Mutating an antibody Fv against an LTXXQ motif family protein

Target, an LTXXQ motif family protein from Flavobacteriales (possibly one domain of it): MKKIIITLLFLAISFNSFSQKQKRGKHIKALKIAFITERLDLTTEEAEQFWPVYNAFETQRESLRKESRELRRGLDIETISDKEANDLVNSLISLENKRHSIQTNQIKDLLKVLPAKKIILLKATEDAFNKRMFEEMKKRKEQFRKNKP

Starting Fv, numbered sequentially along each chain: VH: DVQLQESGPSLVKPSQTLSLTCSVTGDSLTILIWSWIRKFPGNRLEYMGYVTFNGRTGYNPSLKSRISITRDTSKNQYYLDLNSVTTEDTATYYCANLWDFYWGQGTLVTVSA VL: DIVLTQSPATLSVTPGNSVSLSCRASQSIDAALHWYQQKSHESPRLLIKYASMLESGIPSRFRGRGRGTRFRLSINSVETEDFGMYFCQQQEELLFTFGGGTKLEIK

In silico complex, binder last:
């Protein structure tokens, strides 16, 4: 398992040295898909039902992140009124509730198409992938610095 | 539950400014970004732009020189101003939130001499 | 600017038959695509969100599929209440866009 992860991260490093930032994002998503598929040992039937559900919830998370970022872009804590601050706090509570609902609904929908053990493994797999990608991005920064005269 | 209601004139003369109000009632704590959309007589939909809870805007480039979307948080109201209208601006105008999929009822605005 | 191209512009069908509507995006929008139905004098009605998620209260004869740039809305065994306009909408960018629409009409 660790050898497969290292191999996938090595391919990501190769693409990053070759690709622009946007193309790097697409390659990282493709690596995540391969990593999840292999770690969960998805059958063909499971994969056909799993990926539409997974993709829809990932897109919901991304949409929520975009909404949150746009609101924070306009935030100036030094100049907002007490009413605006209270409304913002209530809005942050609502965004948190939406995030929680997305997570719980994903688990419920995935239970319809996967065994519970694979759903537990999915969370651990996602965490492992994110950790490895963070560590490999640090290594890539150091390699570029060392390779420059 | 959230309700959106458009209001404003149903008839506007060419070269004038079309001004519409969106009034929000109910639990609006989830409504952080407000949009205006219009439907032309040919049934085509156009996204016009948005304003955020804290005043940031984004406008359709085709309207950027003529459009202004603003808010009054004390009244829970959001406004569309479209300057220098022509008969081609005749449409049904909707306020909406497309993150949570709320739509107003729409209001028909006719631009005619 | 993300352009959504819907085809066909008009689709004539006899009730009871099945149909499929197409929406193509000018660039990848992943699964950030929604389908609406709009009947005369009504606000748009959400059918499918995030490419494949059926909205609560929508009949299961509606199905959405696709990812990236190619999307389809299927209606199995069309009923008379299904006639009207159908739009796709992207949510990949904050300035949303709509497709030009497909009119579903009785044959």

All structures and binding effects here are computed predictions, and none has been measured.

1. Problem: What does heavy Y50F (CDR-H2) + light S52R (CDR-L2) do to the starting design? Solution: The modelled interaction gets much weaker, with no reliable binding pose. Phenylalanine lacks the hydroxyl that heavy Tyr50 uses to hydrogen-bond to target Glu70, and arginine adds bulk where light Ser52 grazes target Pro52 and Ala56. Either could be responsible.

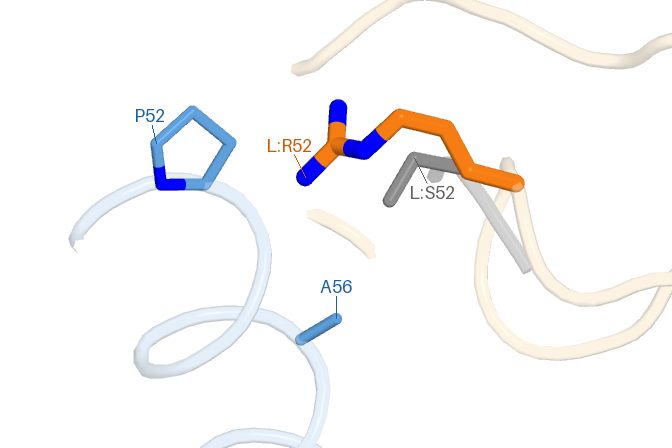
Light S52R beside target Pro52 and Ala56, with the old side chain gray, the new one orange and target residues blue. Only one of the repeated predictions is pictured each time, with dashes for its possible hydrogen bonds; some don't hold up in repeat predictions, and the text doesn't count them.

2. Problem: How does heavy F53L (CDR-H2) + light L94R (CDR-L3) fare? Solution: The modelled interaction gets stronger, and this mutant becomes the current lead. Heavy Leu53 still rests on target Asp87 and Leu88 but leaves Leu71. Light Arg94 turns simple packing on target Glu70 into a salt bridge, a plausible gain despite the nearby positive charge of target Arg73. Neither mutation is tested alone.

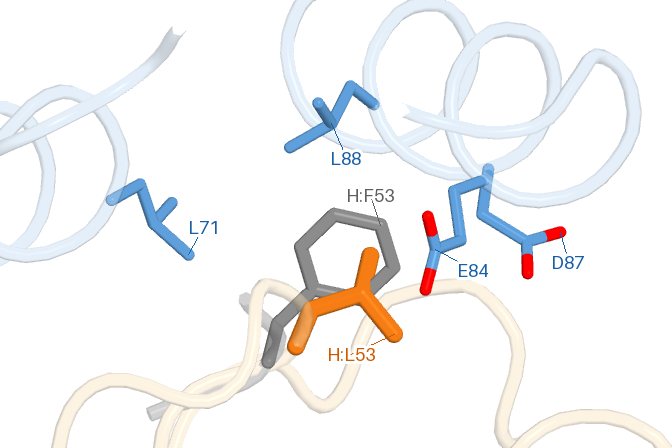
Heavy F53L with target Leu71, Glu84, Asp87 and Leu88.

3. Problem: What follows from heavy L32I + Y50I + D100N, across all three heavy CDRs, plus light R94S? Solution: The modelled interaction is far weaker, and no dependable pose emerges. The mutant removes both polar partners of target Glu70, neutralizes the aspartate paired with target Lys98, and reshapes the leucine on target Leu71 and Ser91. These effects cannot be separated.

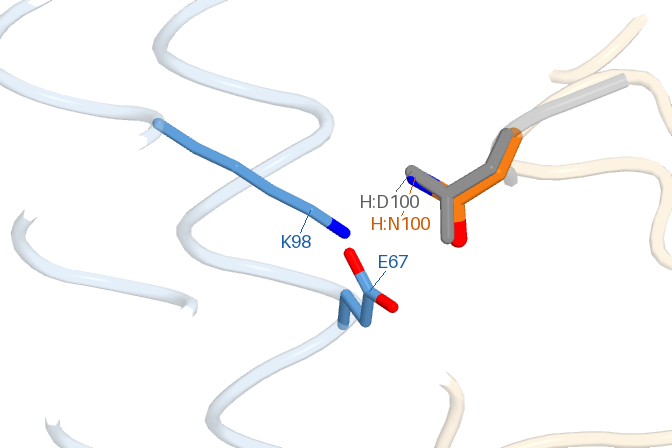
Heavy D100N, laid onto the earlier design's pose, with target Glu67 and Lys98.

4. Problem: What about heavy Y50D + R56D (CDR-H2) + W99K (CDR-H3) with light M53W (CDR-L2)? Solution: The modelled interaction weakens sharply, leaving the pose uncertain. Aspartate in place of heavy Tyr50 may repel target Glu70. The mutant also replaces the side chains lying on target Arg73 (heavy Arg56), Lys66 and Glu67 (heavy Trp99), and Ala56, Phe57 and Gln60 (light Met53).

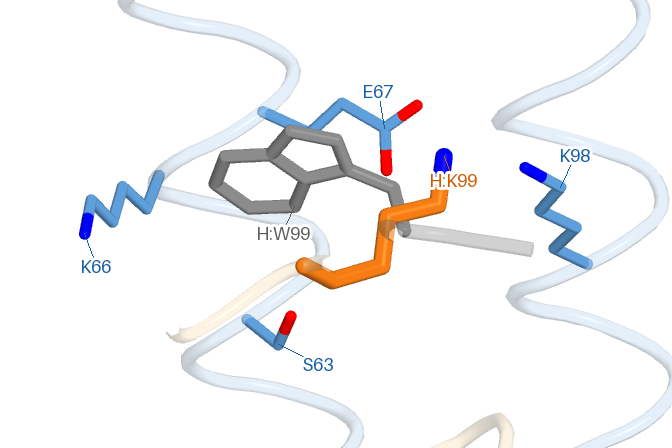
Heavy W99K with target Ser63, Lys66, Glu67 and Lys98.

5. Problem: What does light Y50L, in CDR-L2, do alone? Solution: It makes the modelled interaction much weaker, with no trustworthy pose. The tyrosine lies along a target helix, covering Ala56, Thr59, Gln60 and Ser63 and hydrogen-bonding to Ser63. Leucine is hydrophobic but probably cannot reproduce the fit of that flat ring.

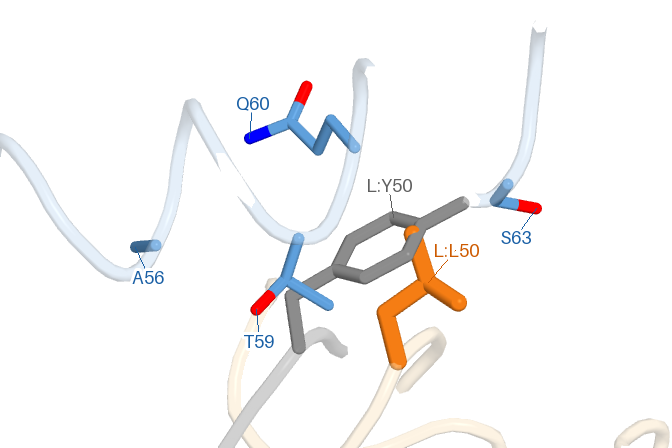
Light Y50L with target Ala56, Thr59, Gln60 and Ser63.

6. Problem: How does heavy G55R, in CDR-H2, compare with the current lead? Solution: The modelled interaction stays about the same, so the mutation is not kept. Arginine forms a salt bridge with target Glu84 where glycine had no steady contact. However, heavy framework Arg71 switches from Glu84 to target Asp87, and heavy Trp99 leaves target Lys66, so gains and losses may cancel.

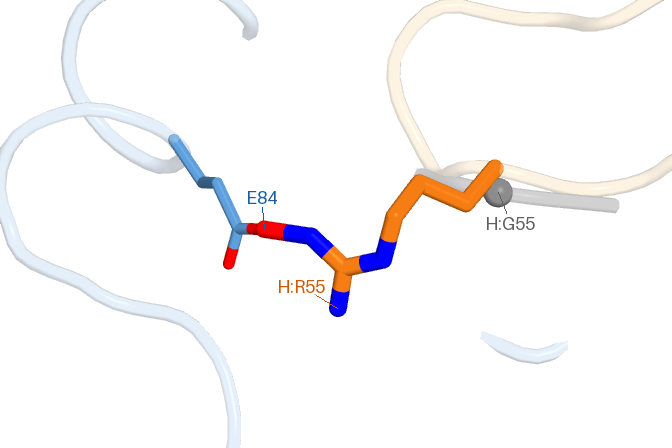
Heavy G55R with target Glu84.

7. Problem: What comes of heavy L29K (CDR-H1) + G55R with light M53L + E92D (CDR-L3)? Solution: A stronger modelled interaction makes this the current lead. Heavy Arg55 again pairs with target Glu84, while heavy Lys29, like the leucine before it, only grazes the target. Light Leu53 holds target Ala56 and Phe57 but releases Gln60, and light Asp92 preserves the salt bridge and backbone hydrogen bond to target Lys66. Since G55R alone is neutral, the gain probably needs some of the other mutations.

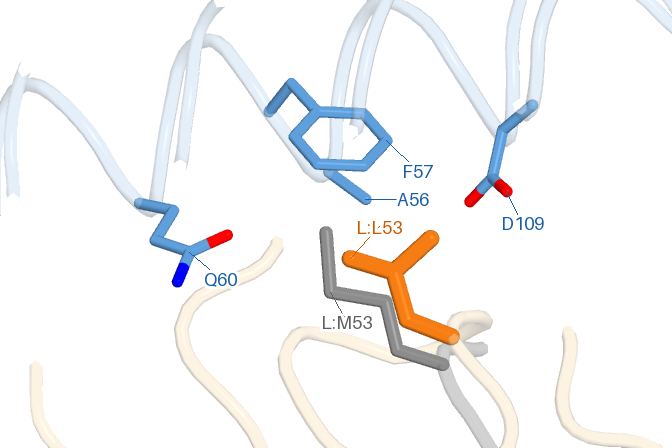
Light M53L with target Ala56, Phe57, Gln60 and Asp109.

8. Problem: What is the effect of heavy T52F (CDR-H2) + light D92N? Solution: The modelled interaction gets weaker. Uncharged light Asn92 gives up the salt bridge and hydrogen bond to target Lys66. Heavy Phe52 presses on target Glu70, which threonine only brushed, and heavy Tyr50 loses its hydrogen bond there. Lost charge pairing and crowding are both plausible causes.

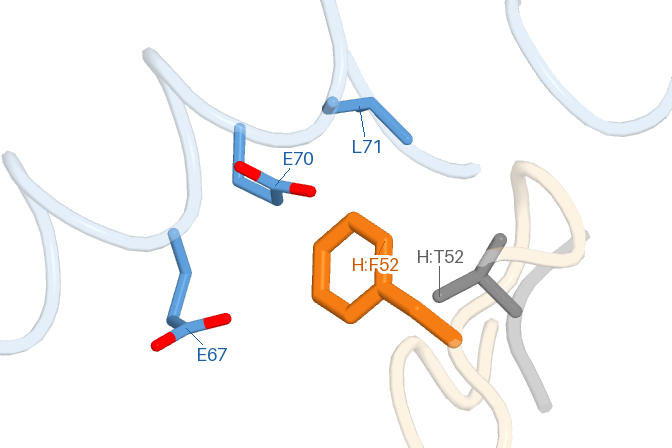
Heavy T52F with target Glu67, Glu70 and Leu71.

9. Problem: How does the CDR-H2 mutant heavy Y50N + T52D perform? Solution: Its modelled interaction is far weaker. Heavy Asn50 makes no steady contact where tyrosine reached target Glu70, and heavy Asp52 sets a negative charge beside that glutamate. A hydrogen-bond partner is thus exchanged for likely repulsion.

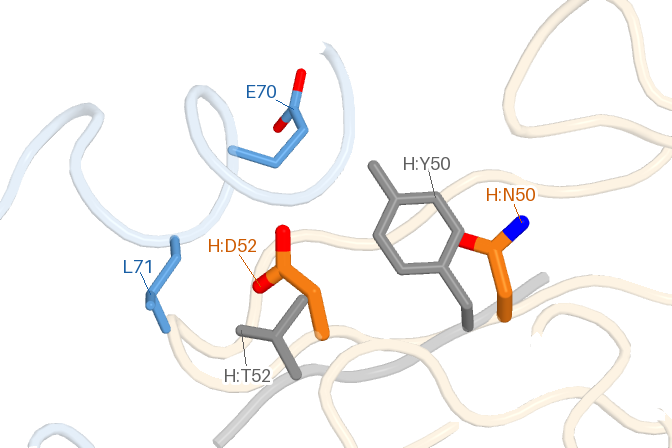
Heavy T52D + Y50N with target Glu70 and Leu71.

10. Problem: What happens with heavy I33T (CDR-H1) + Y50K and light D30R + A31F (CDR-L1)? Solution: The modelled interaction gets much weaker. Heavy Lys50 and light Arg30 form salt bridges with target Glu70 and Glu62, but Arg30 abandons target Lys29 and approaches the like-charged Lys66. Heavy Thr33 loses isoleucine's packing on target Glu67 and Glu70. Light Phe31 covers more helix yet loses a backbone hydrogen bond to target Thr59. New salt bridges do not guarantee a net gain.

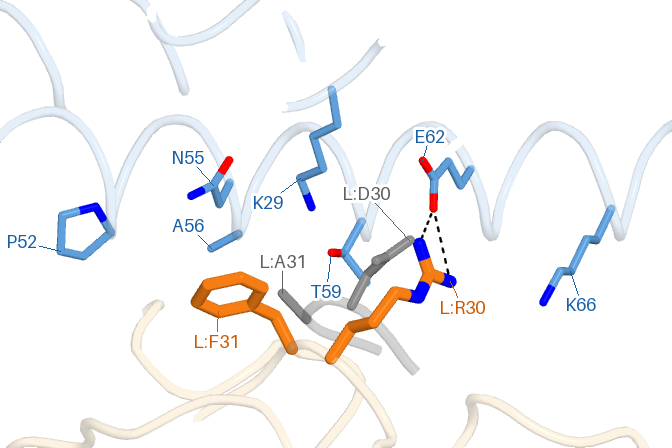
Light A31F + D30R with target Lys29, Pro52, Asn55, Ala56, Thr59, Glu62 and Lys66.

11. Problem: Where does heavy K29I + L32I + L53F with light D92E leave the design? Solution: The modelled interaction is essentially unchanged, and the current lead stays. Heavy Ile29 remains peripheral, Ile32 shifts from target Ser91, Ser94 and Leu95 toward Glu67, and heavy Phe53 settles on target Glu84 and Leu88. Light Glu92 still pairs with target Lys66. These conservative swaps are tolerated together, even though heavy Tyr50 loses its hydrogen bond to target Glu70.

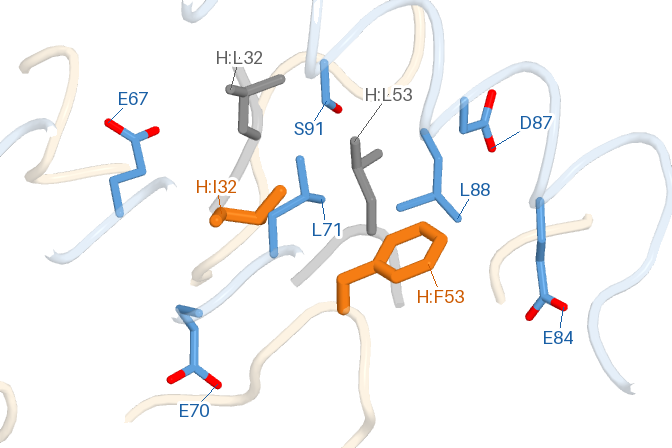
Heavy L32I + L53F with target Glu67, Glu70, Leu71, Glu84, Asp87, Leu88 and Ser91.

12. Problem: What does light S52V, in CDR-L2, change? Solution: The modelled interaction gets stronger, and the mutation joins the current lead. Serine hydrogen-bonds to the backbone of target Pro52, whereas valine packs against that residue. A compact nonpolar group probably suits the proline ring better than a hydroxyl that must shed water to bind.

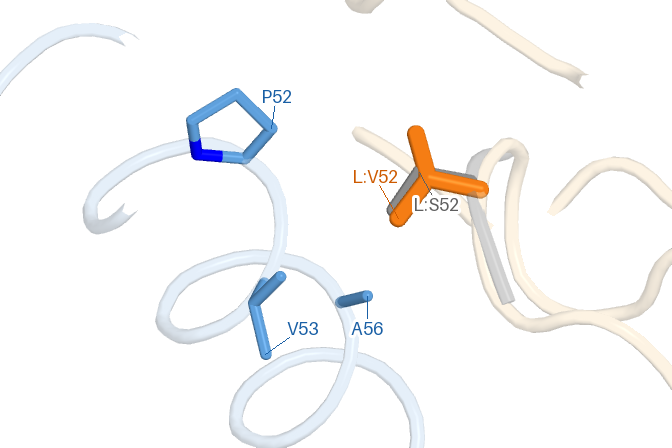
Light S52V with target Pro52, Val53 and Ala56.

13. Problem: How does heavy I33F + L53G turn out? Solution: It weakens the modelled interaction. Heavy Phe33 extends isoleucine's contact from target Glu70 to Glu67, but heavy Gly53 has no side chain to cover target Asp87 and Leu88. Heavy Arg71 also loses its salt bridge to target Asp87. The uncovered patch may outweigh the added ring.

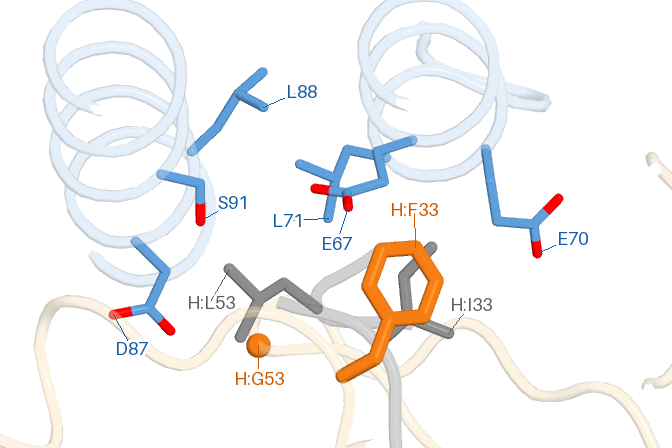
Heavy I33F + L53G with target Glu67, Glu70, Leu71, Asp87, Leu88 and Ser91.

14. Problem: What does heavy W99Q do in CDR-H3? Solution: The modelled interaction holds roughly level, and tryptophan is retained. Glutamine keeps the contact with target Glu67 but not Lys66, and light Tyr50 and Gln91 lose their hydrogen bonds to target Ser63. Heavy Thr30 gains a backbone hydrogen bond to target Lys98, perhaps compensating. The large ring appears dispensable.

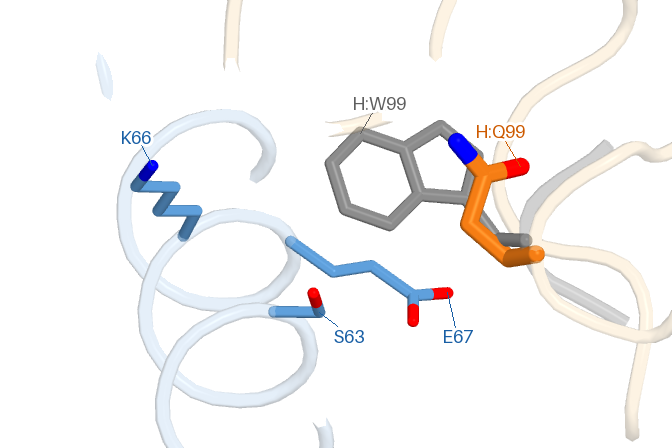
Heavy W99Q with target Ser63, Lys66 and Glu67.

15. Problem: What results from heavy L32M + Y50K with light D30W + Y50N? Solution: The modelled interaction becomes far weaker. Heavy Met32 keeps leucine's contacts and adds target Glu67, but heavy Lys50 scarcely reaches target Glu70. Light Trp30 reduces the salt bridge with target Lys29 to packing. Light Asn50 hydrogen-bonds to target Gln60 while leaving Thr59 and Ser63. Losing both tyrosines is a likely, though unisolated, cause.

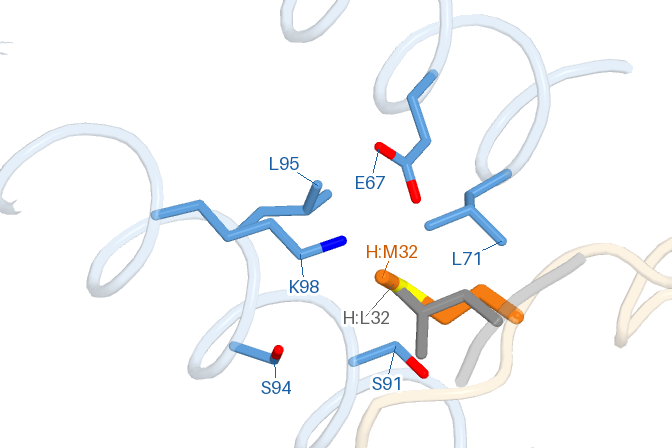
Heavy L32M with target Glu67, Leu71, Ser91, Ser94, Leu95 and Lys98.

16. Problem: What does heavy R56D, in CDR-H2, do by itself? Solution: The modelled interaction gets much weaker. Aspartate adds a salt bridge to target Arg73, against which arginine only packs, but it also sits near target Glu70, and heavy Tyr50 loses its hold on that glutamate entirely. Repulsion probably disrupts a more valuable contact than the one gained.

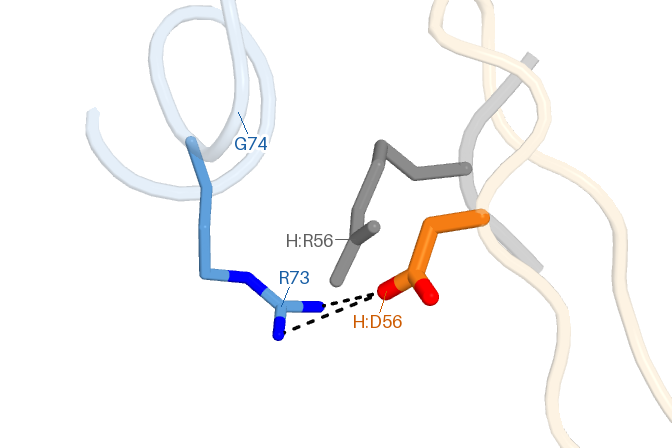
Heavy R56D with target Arg73 and Gly74.

17. Problem: How does heavy R55Q + light Y50A compare? Solution: The modelled interaction is weaker. Heavy Gln55 loses the salt bridge to target Glu84, and light Ala50 touches only target Ala56, vacating the rest of the tyrosine's footprint. The contacts do not explain why this costs less than light Y50L does in an earlier lead.

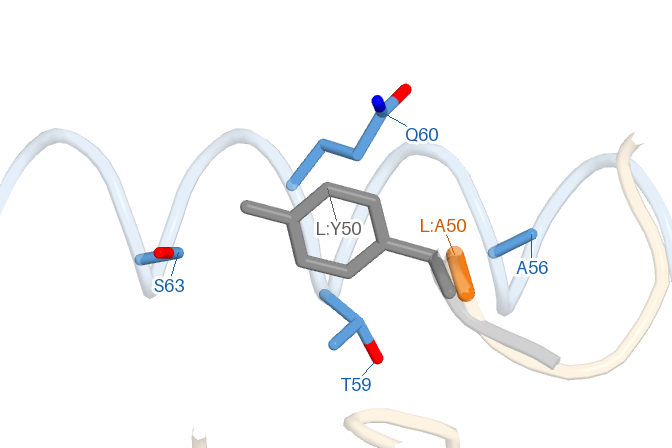
Light Y50A with target Ala56, Thr59, Gln60 and Ser63.

The best design is mutant 12, which carries heavy L29K + F53L + G55R and light S52V + M53L + E92D + L94R. Its modelled interaction is much stronger than that of the starting design, and its interface is predicted with confidence.

Final sequence: VH: DVQLQESGPSLVKPSQTLSLTCSVTGDSKTILIWSWIRKFPGNRLEYMGYVTLNRRTGYNPSLKSRISITRDTSKNQYYLDLNSVTTEDTATYYCANLWDFYWGQGTLVTVSA VL: DIVLTQSPATLSVTPGNSVSLSCRASQSIDAALHWYQQKSHESPRLLIKYAVLLESGIPSRFRGRGRGTRFRLSINSVETEDFGMYFCQQQDERLFTFGGGTKLEIK

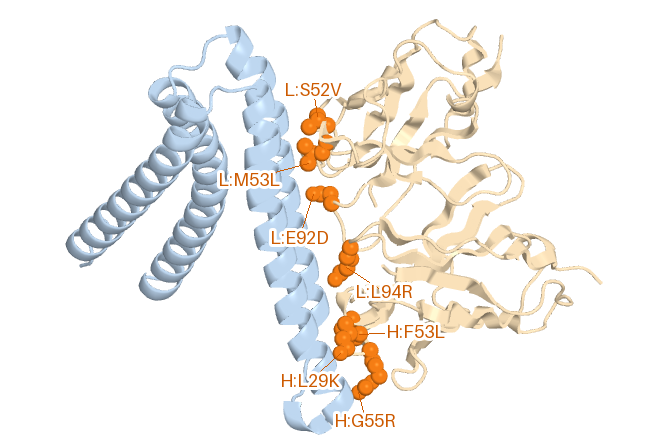
The final complex, with the target pale blue, the binder pale orange and the side chains that differ from the start as orange spheres.

The predictions favor tyrosine at position 50 of both chains. Light Tyr50 covers the target helix from Ala56 to Ser63, and heavy Tyr50 packs against and hydrogen-bonds to target Glu70. Every mutant replacing either has a weaker modelled interaction, although heavy Tyr50 is never changed alone.

Around these, the predictions favor moderately sized nonpolar side chains: light Val52 on target Pro52, light Leu53 on target Ala56 and Phe57, heavy Leu32 on target Leu71 and Leu95, and heavy Leu53 on target Asp87 and Leu88. Acids at light 30, light 92 and heavy 100 meet target Lys29, Lys66 and Lys98, while heavy Arg55 and Arg71 meet target Glu84 and Asp87. Most of these contacts are not tested individually, and the salt bridge from light Arg94 to target Glu70 does not persist in the final model. Heavy 29 and 99 appear more forgiving.

Above all, the predictions argue against negative charge near target Glu70, as at heavy 50, 52 or 56, and against gaining a salt bridge at the expense of a well-seated tyrosine.